Researcher: The target is the DUF7344 domain-containing protein from Haladaptatus halobius.

Target sequence: MDDKHLEPNDISIDTLITVLSNEHRRIILAYLLQENDPALLEELIDCIVREFQPDGEVRQNELRTFTALKLQHVHLPLMDDVGIIEYDTGLKTVEGMDAIELAKPYLEFVRQNNSK

Starting minibinder: SERIKRRVKAFFDSFEKLFGERIGGDSDVVKKLTNLARSIFEDLIKEGKSIDELLDVLDKMGDFFIDVAEDVEVKGKKFDDSYIDRLKELVDDN

Backbone model:
């Protein structure tokens, strides 16, 4: 029941859309697809914080802290559960699964039609 | 269900500690804000909201807490119960 399904073509379109509905998860997938796979958790946090270009030390520190908590407890576990990544909580590493390639056209579409 | 509830609990346990250390340690307002956020999520889970809906709410709450830190630590605003009302309004707009 809790085992991750590893077959790439088993991610439903509804599940893929759910994963892609969040900006942080889109940034994670794009980062991995740029041959940054596997990635450290800290690399993903840095990437997200840099993308938002927070103004001021307090906003940067708080964004980093909250981003780390969201990735560790919410985003990465969700993405791992559905089988688009593998998240190793002990090593704090993230590896793209074969299914990650399914996200490419949707990432391009969302980028063209959203200001984030 | 039980996985989502465990994840939400772990998030809020970690958040309360870290946010409290940055804003004012054991501030009563930090505890009230965190307990309200936790209660909102427990209600949403009980109502059967999808994991996507829960995560969207969490992201919005995160943006709110970052704004609180900026207001208090940079703009010198008073950290008081008015932030509780702001969190309630943010969630009710969903």
């Amino acid at each position: 029941m809790d085992d991750k399904h590893l077959e790439p073509n088993d991610i439903s379109i509804d599940t893929l859309i759910t994963v892609l509905s969040n900006e942080h998860r889109r940034i994670i997938l794009a980062y991995l697809l740029q041959e940054n796979d596997p990635a450290l958790l800290e690399e993903l946090i840095d990437c997200i914080v840099r993308e938002f270009q927070p103004d001021g030390e307090v906003r940067q520190n708080e964004l980093r802290t909250f981003t780390a908590l969201k990735l560790q407890h919410v985003h990465l576990p969700l993405m791992d559960d559905v089988g688009i990544i593998e998240y190793d909580t002990g090593l704090k590493t993230v590896e793209g699964m074969d299914a990650i390639e399914l996200a490419k056209p949707y990432l391009e579409f969302v980028r063209q039609n959203n200001s984030k | 269900s039980e996985r989502i509830k465990r994840r939400v609990k772990a998030f809020f346990d970690s958040f309360e500690k870290l946010f409290g250390e940055r804003i004012g340690g054991d501030s009563d307002v930090v505890k009230k804000l965190t307990n309200l956020a936790r209660s909102i999520f427990e209600d949403l889970i009980k109502e059967g909201k999808s994991i996507d809906e829960l995560l969207d709410v969490l992201d919005k709450m995160g943006d709110f807490f970052i704004d609180v830190a900026e207001d208090v630590e940079v703009k010198g605003k008073k950290f008081d119960d008015s932030y509780i009302d702001r969190l309630k309004e943010l969630v009710d707009d969903n």

Modeller: All structures and binding effects discussed here are computed predictions rather than measurements.

Researcher: What does Asp59Tyr/Glu73Phe do to the starting binder?

Modeller: It is predicted to be deleterious. Binder Asp59 hydrogen-bonds to target Asn22 and forms a salt bridge with target Lys70. In a different pose, the tyrosine meets target Pro77, Leu78 and Asp81 instead. Binder position 73 sheds a charge clash with target Glu62 and moves from target Val58 to Phe66, apparently without making up for the losses.

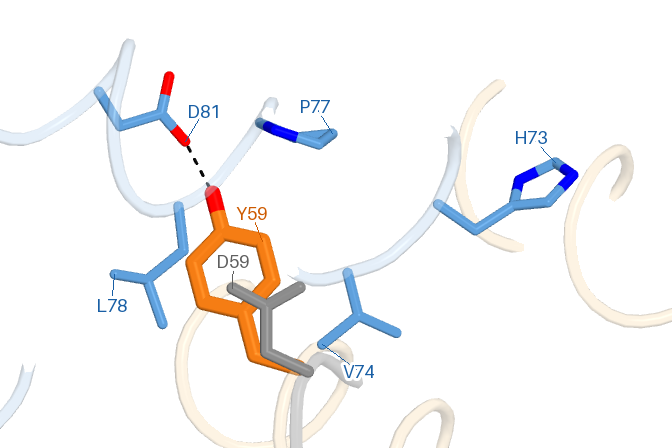
Asp59Tyr, with the old binder overlaid on the new pose, shows the old side chain in gray, the new in orange, and target residues including Pro77, Leu78 and Asp81 in blue. Each close-up shows one of several predicted models, with close polar atoms joined by dashes; the description keeps to bonds found in a majority of the models.

Researcher: And Phe11Trp/Asp52Ser?

Modeller: The calculation strongly disfavors it and finds no reliable placement. Tryptophan may be too bulky for the phenylalanine's site among target Phe66, Leu69, Lys70 and His73, while serine cannot keep the aspartate's salt bridge to target Arg25.

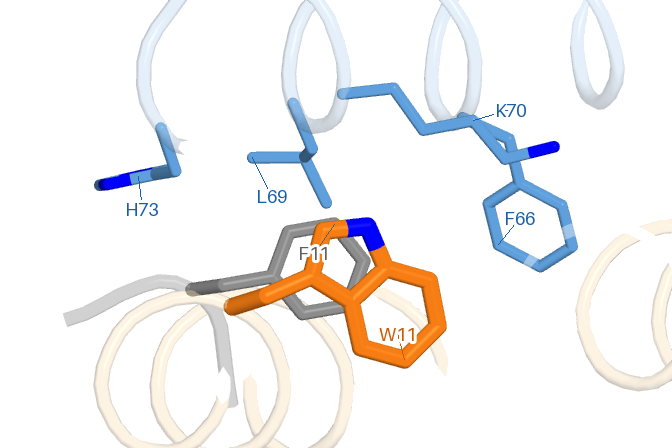
Phe11Trp is shown with target Phe66, Leu69, Lys70 and His73.

Researcher: What about Ile66Asp/Glu73Ile?

Modeller: This is expected to be a much weaker binder, of uncertain orientation. Binder Ile66 lies against target Arg59, Glu62 and Leu63, so aspartate would replace hydrophobic contact with a charge near another acid. That may outweigh removing the repulsion at binder position 73.

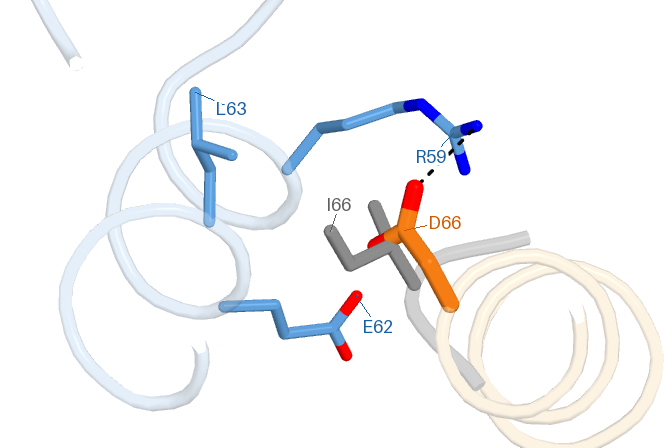
Ile66Asp appears beside target Arg59, Glu62 and Leu63.

Researcher: How does Leu18Phe/Asp59Ala fare?

Modeller: It is predicted to be very damaging, and no dependable complex emerges. Phenylalanine may crowd target Thr65 and Leu69, where leucine fits, and alanine cannot pair with target Lys70 or Asn22.

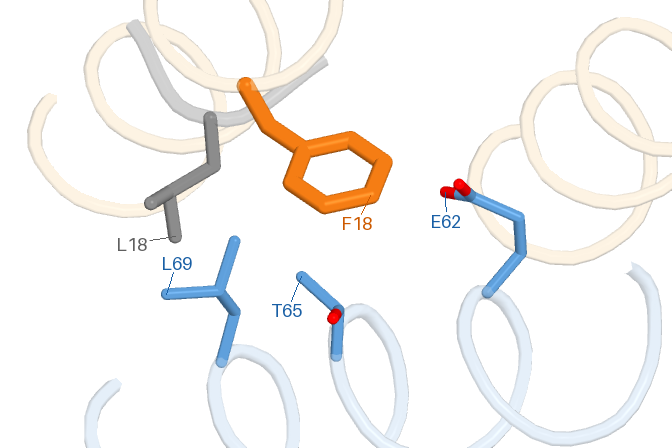
Leu18Phe is overlaid on the earlier pose near target Thr65 and Leu69.

Researcher: And Asp52Tyr/Asp59Gln?

Modeller: It is predicted to bind more weakly. Tyrosine gives up the bridge to target Arg25 and only grazes target Ser21, formerly a hydrogen-bond partner. Glutamine reaches target Lys70 through a hydrogen bond alone. These basic target residues seem to prefer acidic partners.

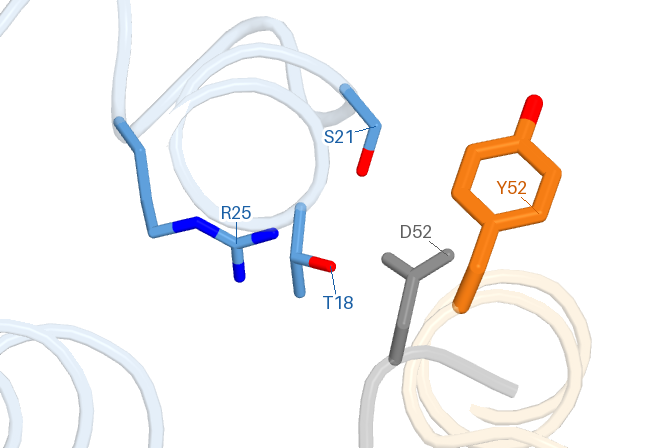
Asp52Tyr is drawn with target Ser21 and Arg25.

Researcher: What happens with Ala10Gly/Asp52Glu/Gly62Glu?

Modeller: This trial is predicted to be beneficial and replaces the starting design as the current lead. In helix 3, the binder's new Glu62 rests against target Phe66 and bridges to target Lys70, where glycine offered almost nothing. Binder Glu52 keeps target Arg25, binder Phe65 gains target Phe66, and binder Gly10 largely releases target His73. The added glutamate plausibly helps, but its effect is not isolated.

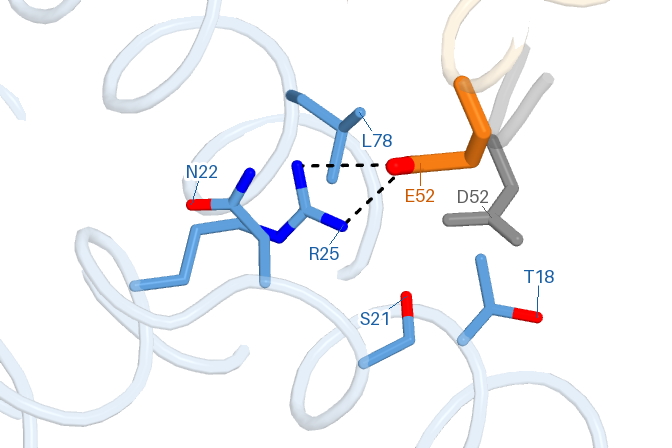
Asp52Glu is shown near target Ser21, Asn22 and Arg25.

Researcher: From there, what does Leu55Lys/Phe65Ile do?

Modeller: It is predicted to be highly deleterious, leaving the pose unresolved. Lysine would bring a charge to the leucine's contact with target Val74 and His75, and isoleucine removes an aromatic partner for target Phe66.

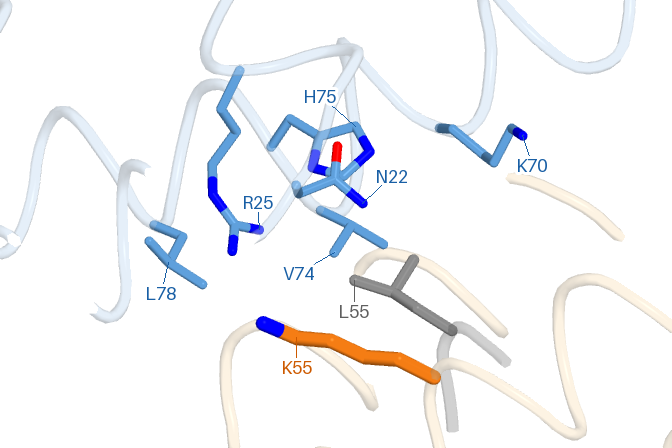
Leu55Lys is superimposed on the earlier pose near target Val74, His75 and Leu78.

Researcher: And Arg3Lys/Phe15Met?

Modeller: The calculation disfavors it. Lysine keeps the salt bridge to target Asp81 but loses arginine's packing there, while methionine retains target Phe66 and Leu69. Such modest changes do not clearly explain the result.

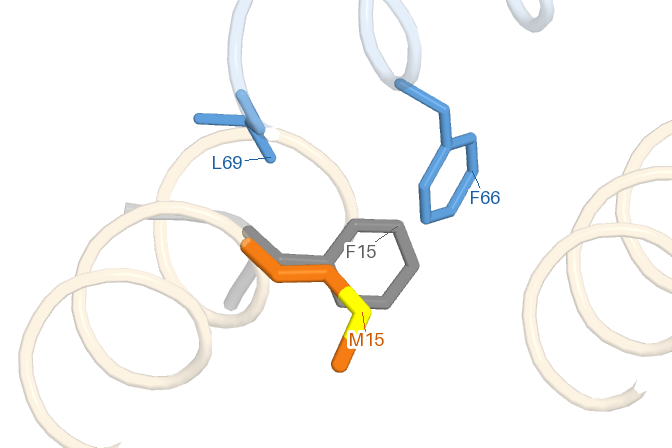
Phe15Met appears with target Phe66 and Leu69.

Researcher: What about Phe15Met/Ala69Ile?

Modeller: It is predicted to bind more tightly and becomes the current lead. Methionine keeps target Phe66 but leaves Leu69, and isoleucine offers target Glu62 a larger surface than alanine. Binder Val8 and Ile66 gain target Val74 and Phe66, respectively, as some other contacts lapse. Since Phe15Met also occurs in the previous trial, the accompanying mutation probably matters.

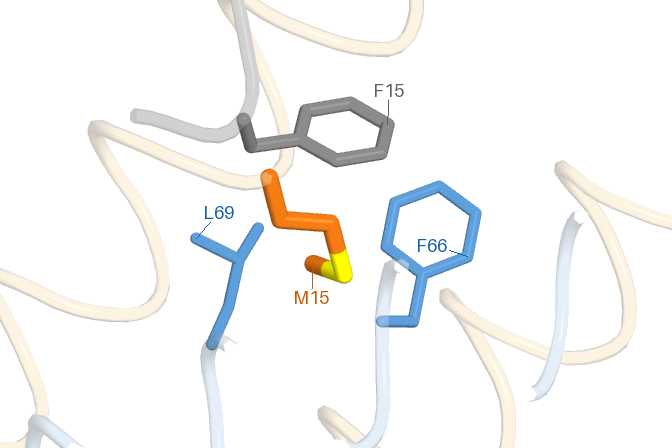
Phe15Met is drawn beside target Phe66 and Leu69.

Researcher: How does Arg3His/Ser14Asn compare?

Modeller: It is predicted to be neutral, so the current lead stands. Histidine hydrogen-bonds to target Asp81, which binder Arg3 now hardly reaches. Asparagine reproduces serine's contact with target Leu69 and hydrogen bond to target His73, suggesting either small polar residue serves.

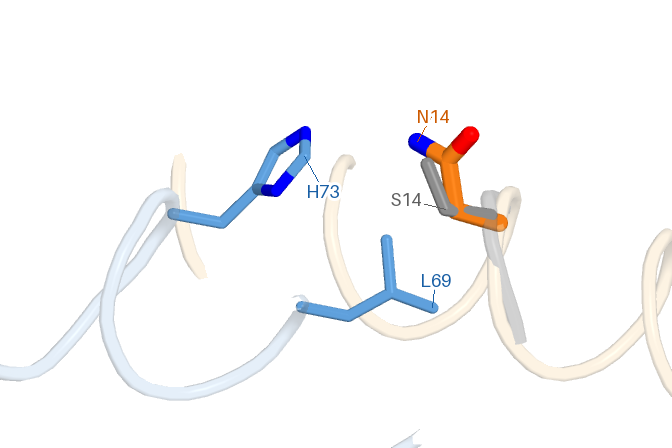
Ser14Asn is shown with target Leu69 and His73.

Researcher: And Arg3Met/Arg22Tyr/Glu62Val?

Modeller: A much weaker binder is expected. The pose shifts, and methionine, like arginine, only skims target Asp81. Tyrosine hydrogen-bonds to target Thr65 but forfeits the salt bridge with target Glu62. Valine keeps target Phe66 but cannot bridge to Lys70. Packing apparently does not replace these charge pairs.

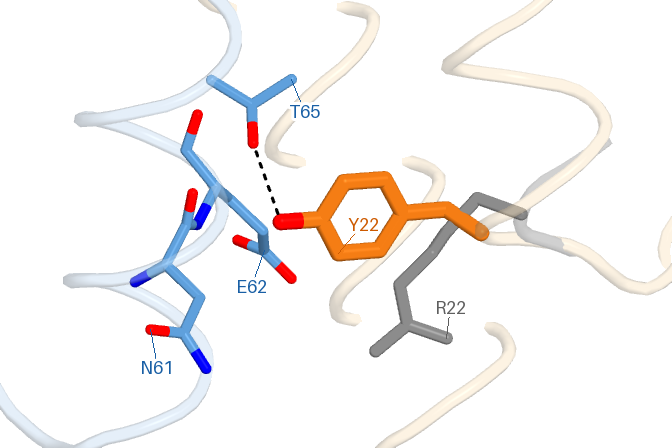
Arg22Tyr appears near target Asn61, Glu62 and Thr65.

Researcher: What comes of Arg22Ile/Asp59His/Asp63Tyr?

Modeller: It is strongly disfavored by the calculation, with no trustworthy arrangement. The mutations remove charged partners of target Glu62 and Lys70, a plausible cause, and add bulk where binder Asp63 brushes target Arg59.

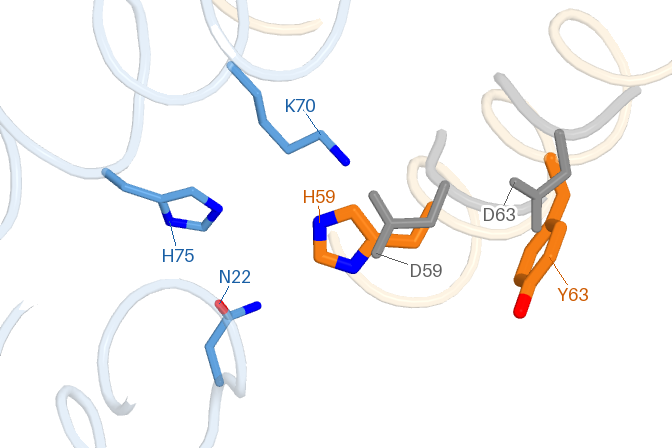
Asp59His/Asp63Tyr is overlaid on the earlier pose with target Asn22, Lys70 and His75.

Researcher: And Arg7Ser/Glu52Asn/Asp67Gln?

Modeller: It is predicted to bind far more weakly. Salt bridges to target Asp81, Arg25 and Arg59 give way to hydrogen bonds with the target's His73 backbone, Ser21 and Arg59, respectively. Taken together, neutral polar groups seem poor substitutes for complementary charges.

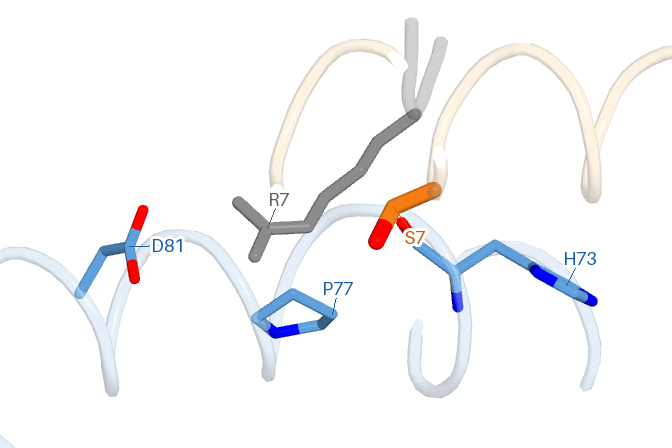
Arg7Ser is drawn with target His73, Pro77 and Asp81.

Researcher: What does Arg7Leu/Met15Val do?

Modeller: It is predicted to be damaging. Leucine touches target Pro77 and Leu78 but loses arginine's bridge to Asp81, and the shorter valine scarcely reaches target Phe66. Either loss could outweigh the contacts gained elsewhere.

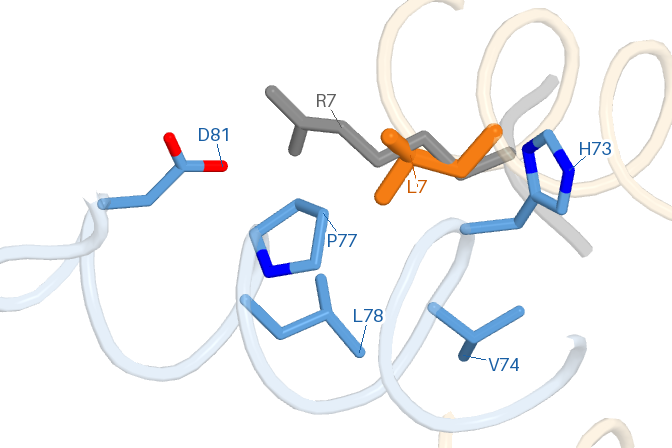
Arg7Leu is shown near target Pro77, Leu78 and Asp81.

Researcher: And Gly10Asn/Phe11Leu?

Modeller: The pair is predicted to be advantageous and joins the current lead. Leucine keeps phenylalanine's contacts with target Leu69, Lys70 and His73 and adds target Val74, while binder Ser14 settles against target His73. Asparagine makes little contact, though it may steady helix 1 better than flexible glycine. Their contributions cannot be separated.

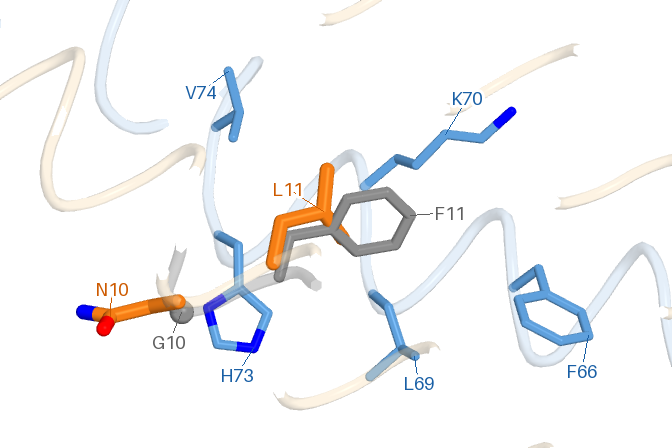
Gly10Asn/Phe11Leu appears with target Leu69, Lys70, His73 and Val74.

Researcher: How about Val8Met/Leu18Tyr?

Modeller: It is predicted to be tolerated, without gain, and is not kept. Methionine meets target Val74 as valine does. Tyrosine retains target Thr65 and Phe66 and adds a hydrogen bond to target Glu62. Possibly offsetting this, binder Asp63 loses a bridge to target Arg59, and binder Ser14 its packing against target His73.

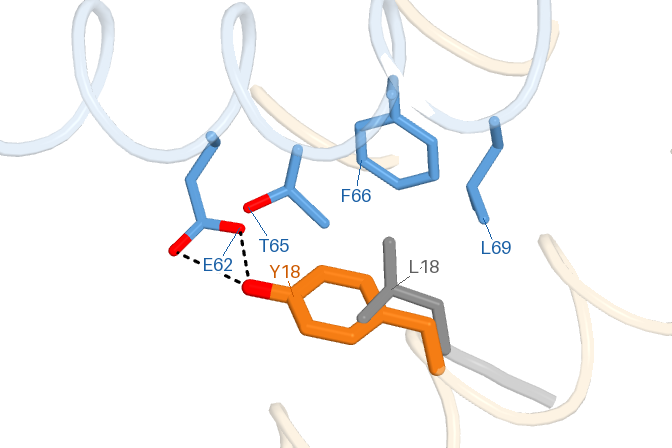
Leu18Tyr is drawn beside target Glu62, Thr65 and Phe66.

Researcher: And Arg7Ile/Leu11Ser?

Modeller: This is predicted to be severely deleterious. Isoleucine finds target Val74 but abandons His73, Pro77 and Asp81. Serine holds no lasting contact at leucine's site, and binder Val8 and Ser14 lose their partners too, suggesting that helix 1 loosens.

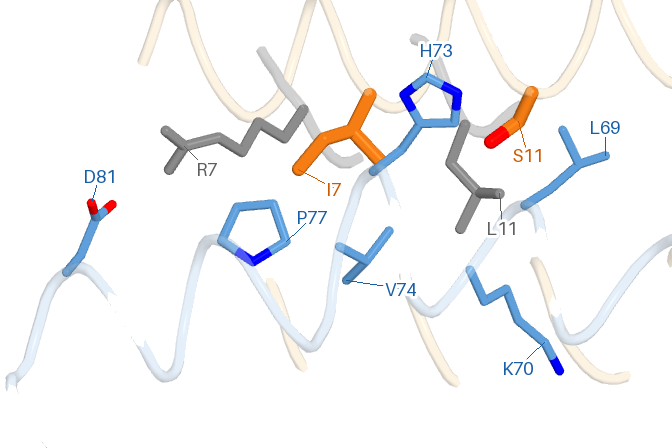
Arg7Ile/Leu11Ser is shown with target Leu69, His73, Val74 and Asp81.

Researcher: Which design is best overall?

Modeller: The one reached through Ala10Gly/Asp52Glu/Gly62Glu, Phe15Met/Ala69Ile and Gly10Asn/Phe11Leu. It is predicted to bind far more tightly than the start, with a confidently modelled interface.

Final sequence: SERIKRRVKNLFDSMEKLFGERIGGDSDVVKKLTNLARSIFEDLIKEGKSIEELLDVLDKMEDFFIDVIEDVEVKGKKFDDSYIDRLKELVDDN

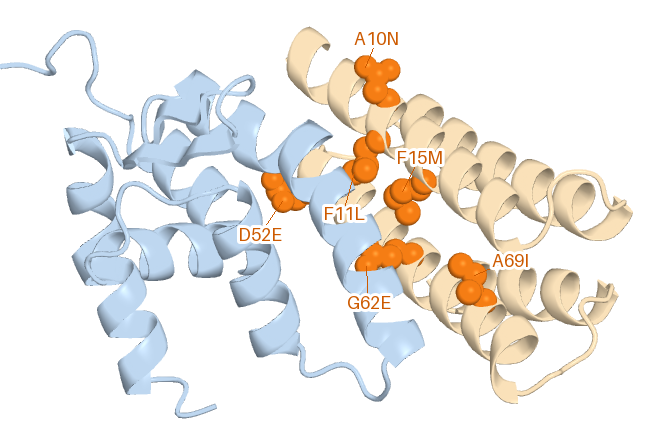
The final complex has the target in pale blue, the binder in pale orange, and side chains differing from the start as orange spheres.

Researcher: What does this target want from a binder?

Modeller: The predictions favor a hydrophobic center formed by helices 1 and 3. Binder Val8, Leu11 and Leu55 cover target Val74, while binder Met15, Leu18, Phe65 and Ile66 surround target Phe66. A small polar residue at binder position 14 suits target His73.

Around that center, they favor complementary charges: binder Arg7 and Arg22 for target Asp81 and Glu62, binder Glu52 for target Arg25, binder Asp59 and Glu62 for target Lys70, and binder Asp63, Asp67 and Glu70 for target Arg59.

They disfavor neutralizing those salt bridges or putting polar or charged side chains at binder positions 11, 55 and 66. Every trial combines mutations, so these preferences for individual positions remain inferences.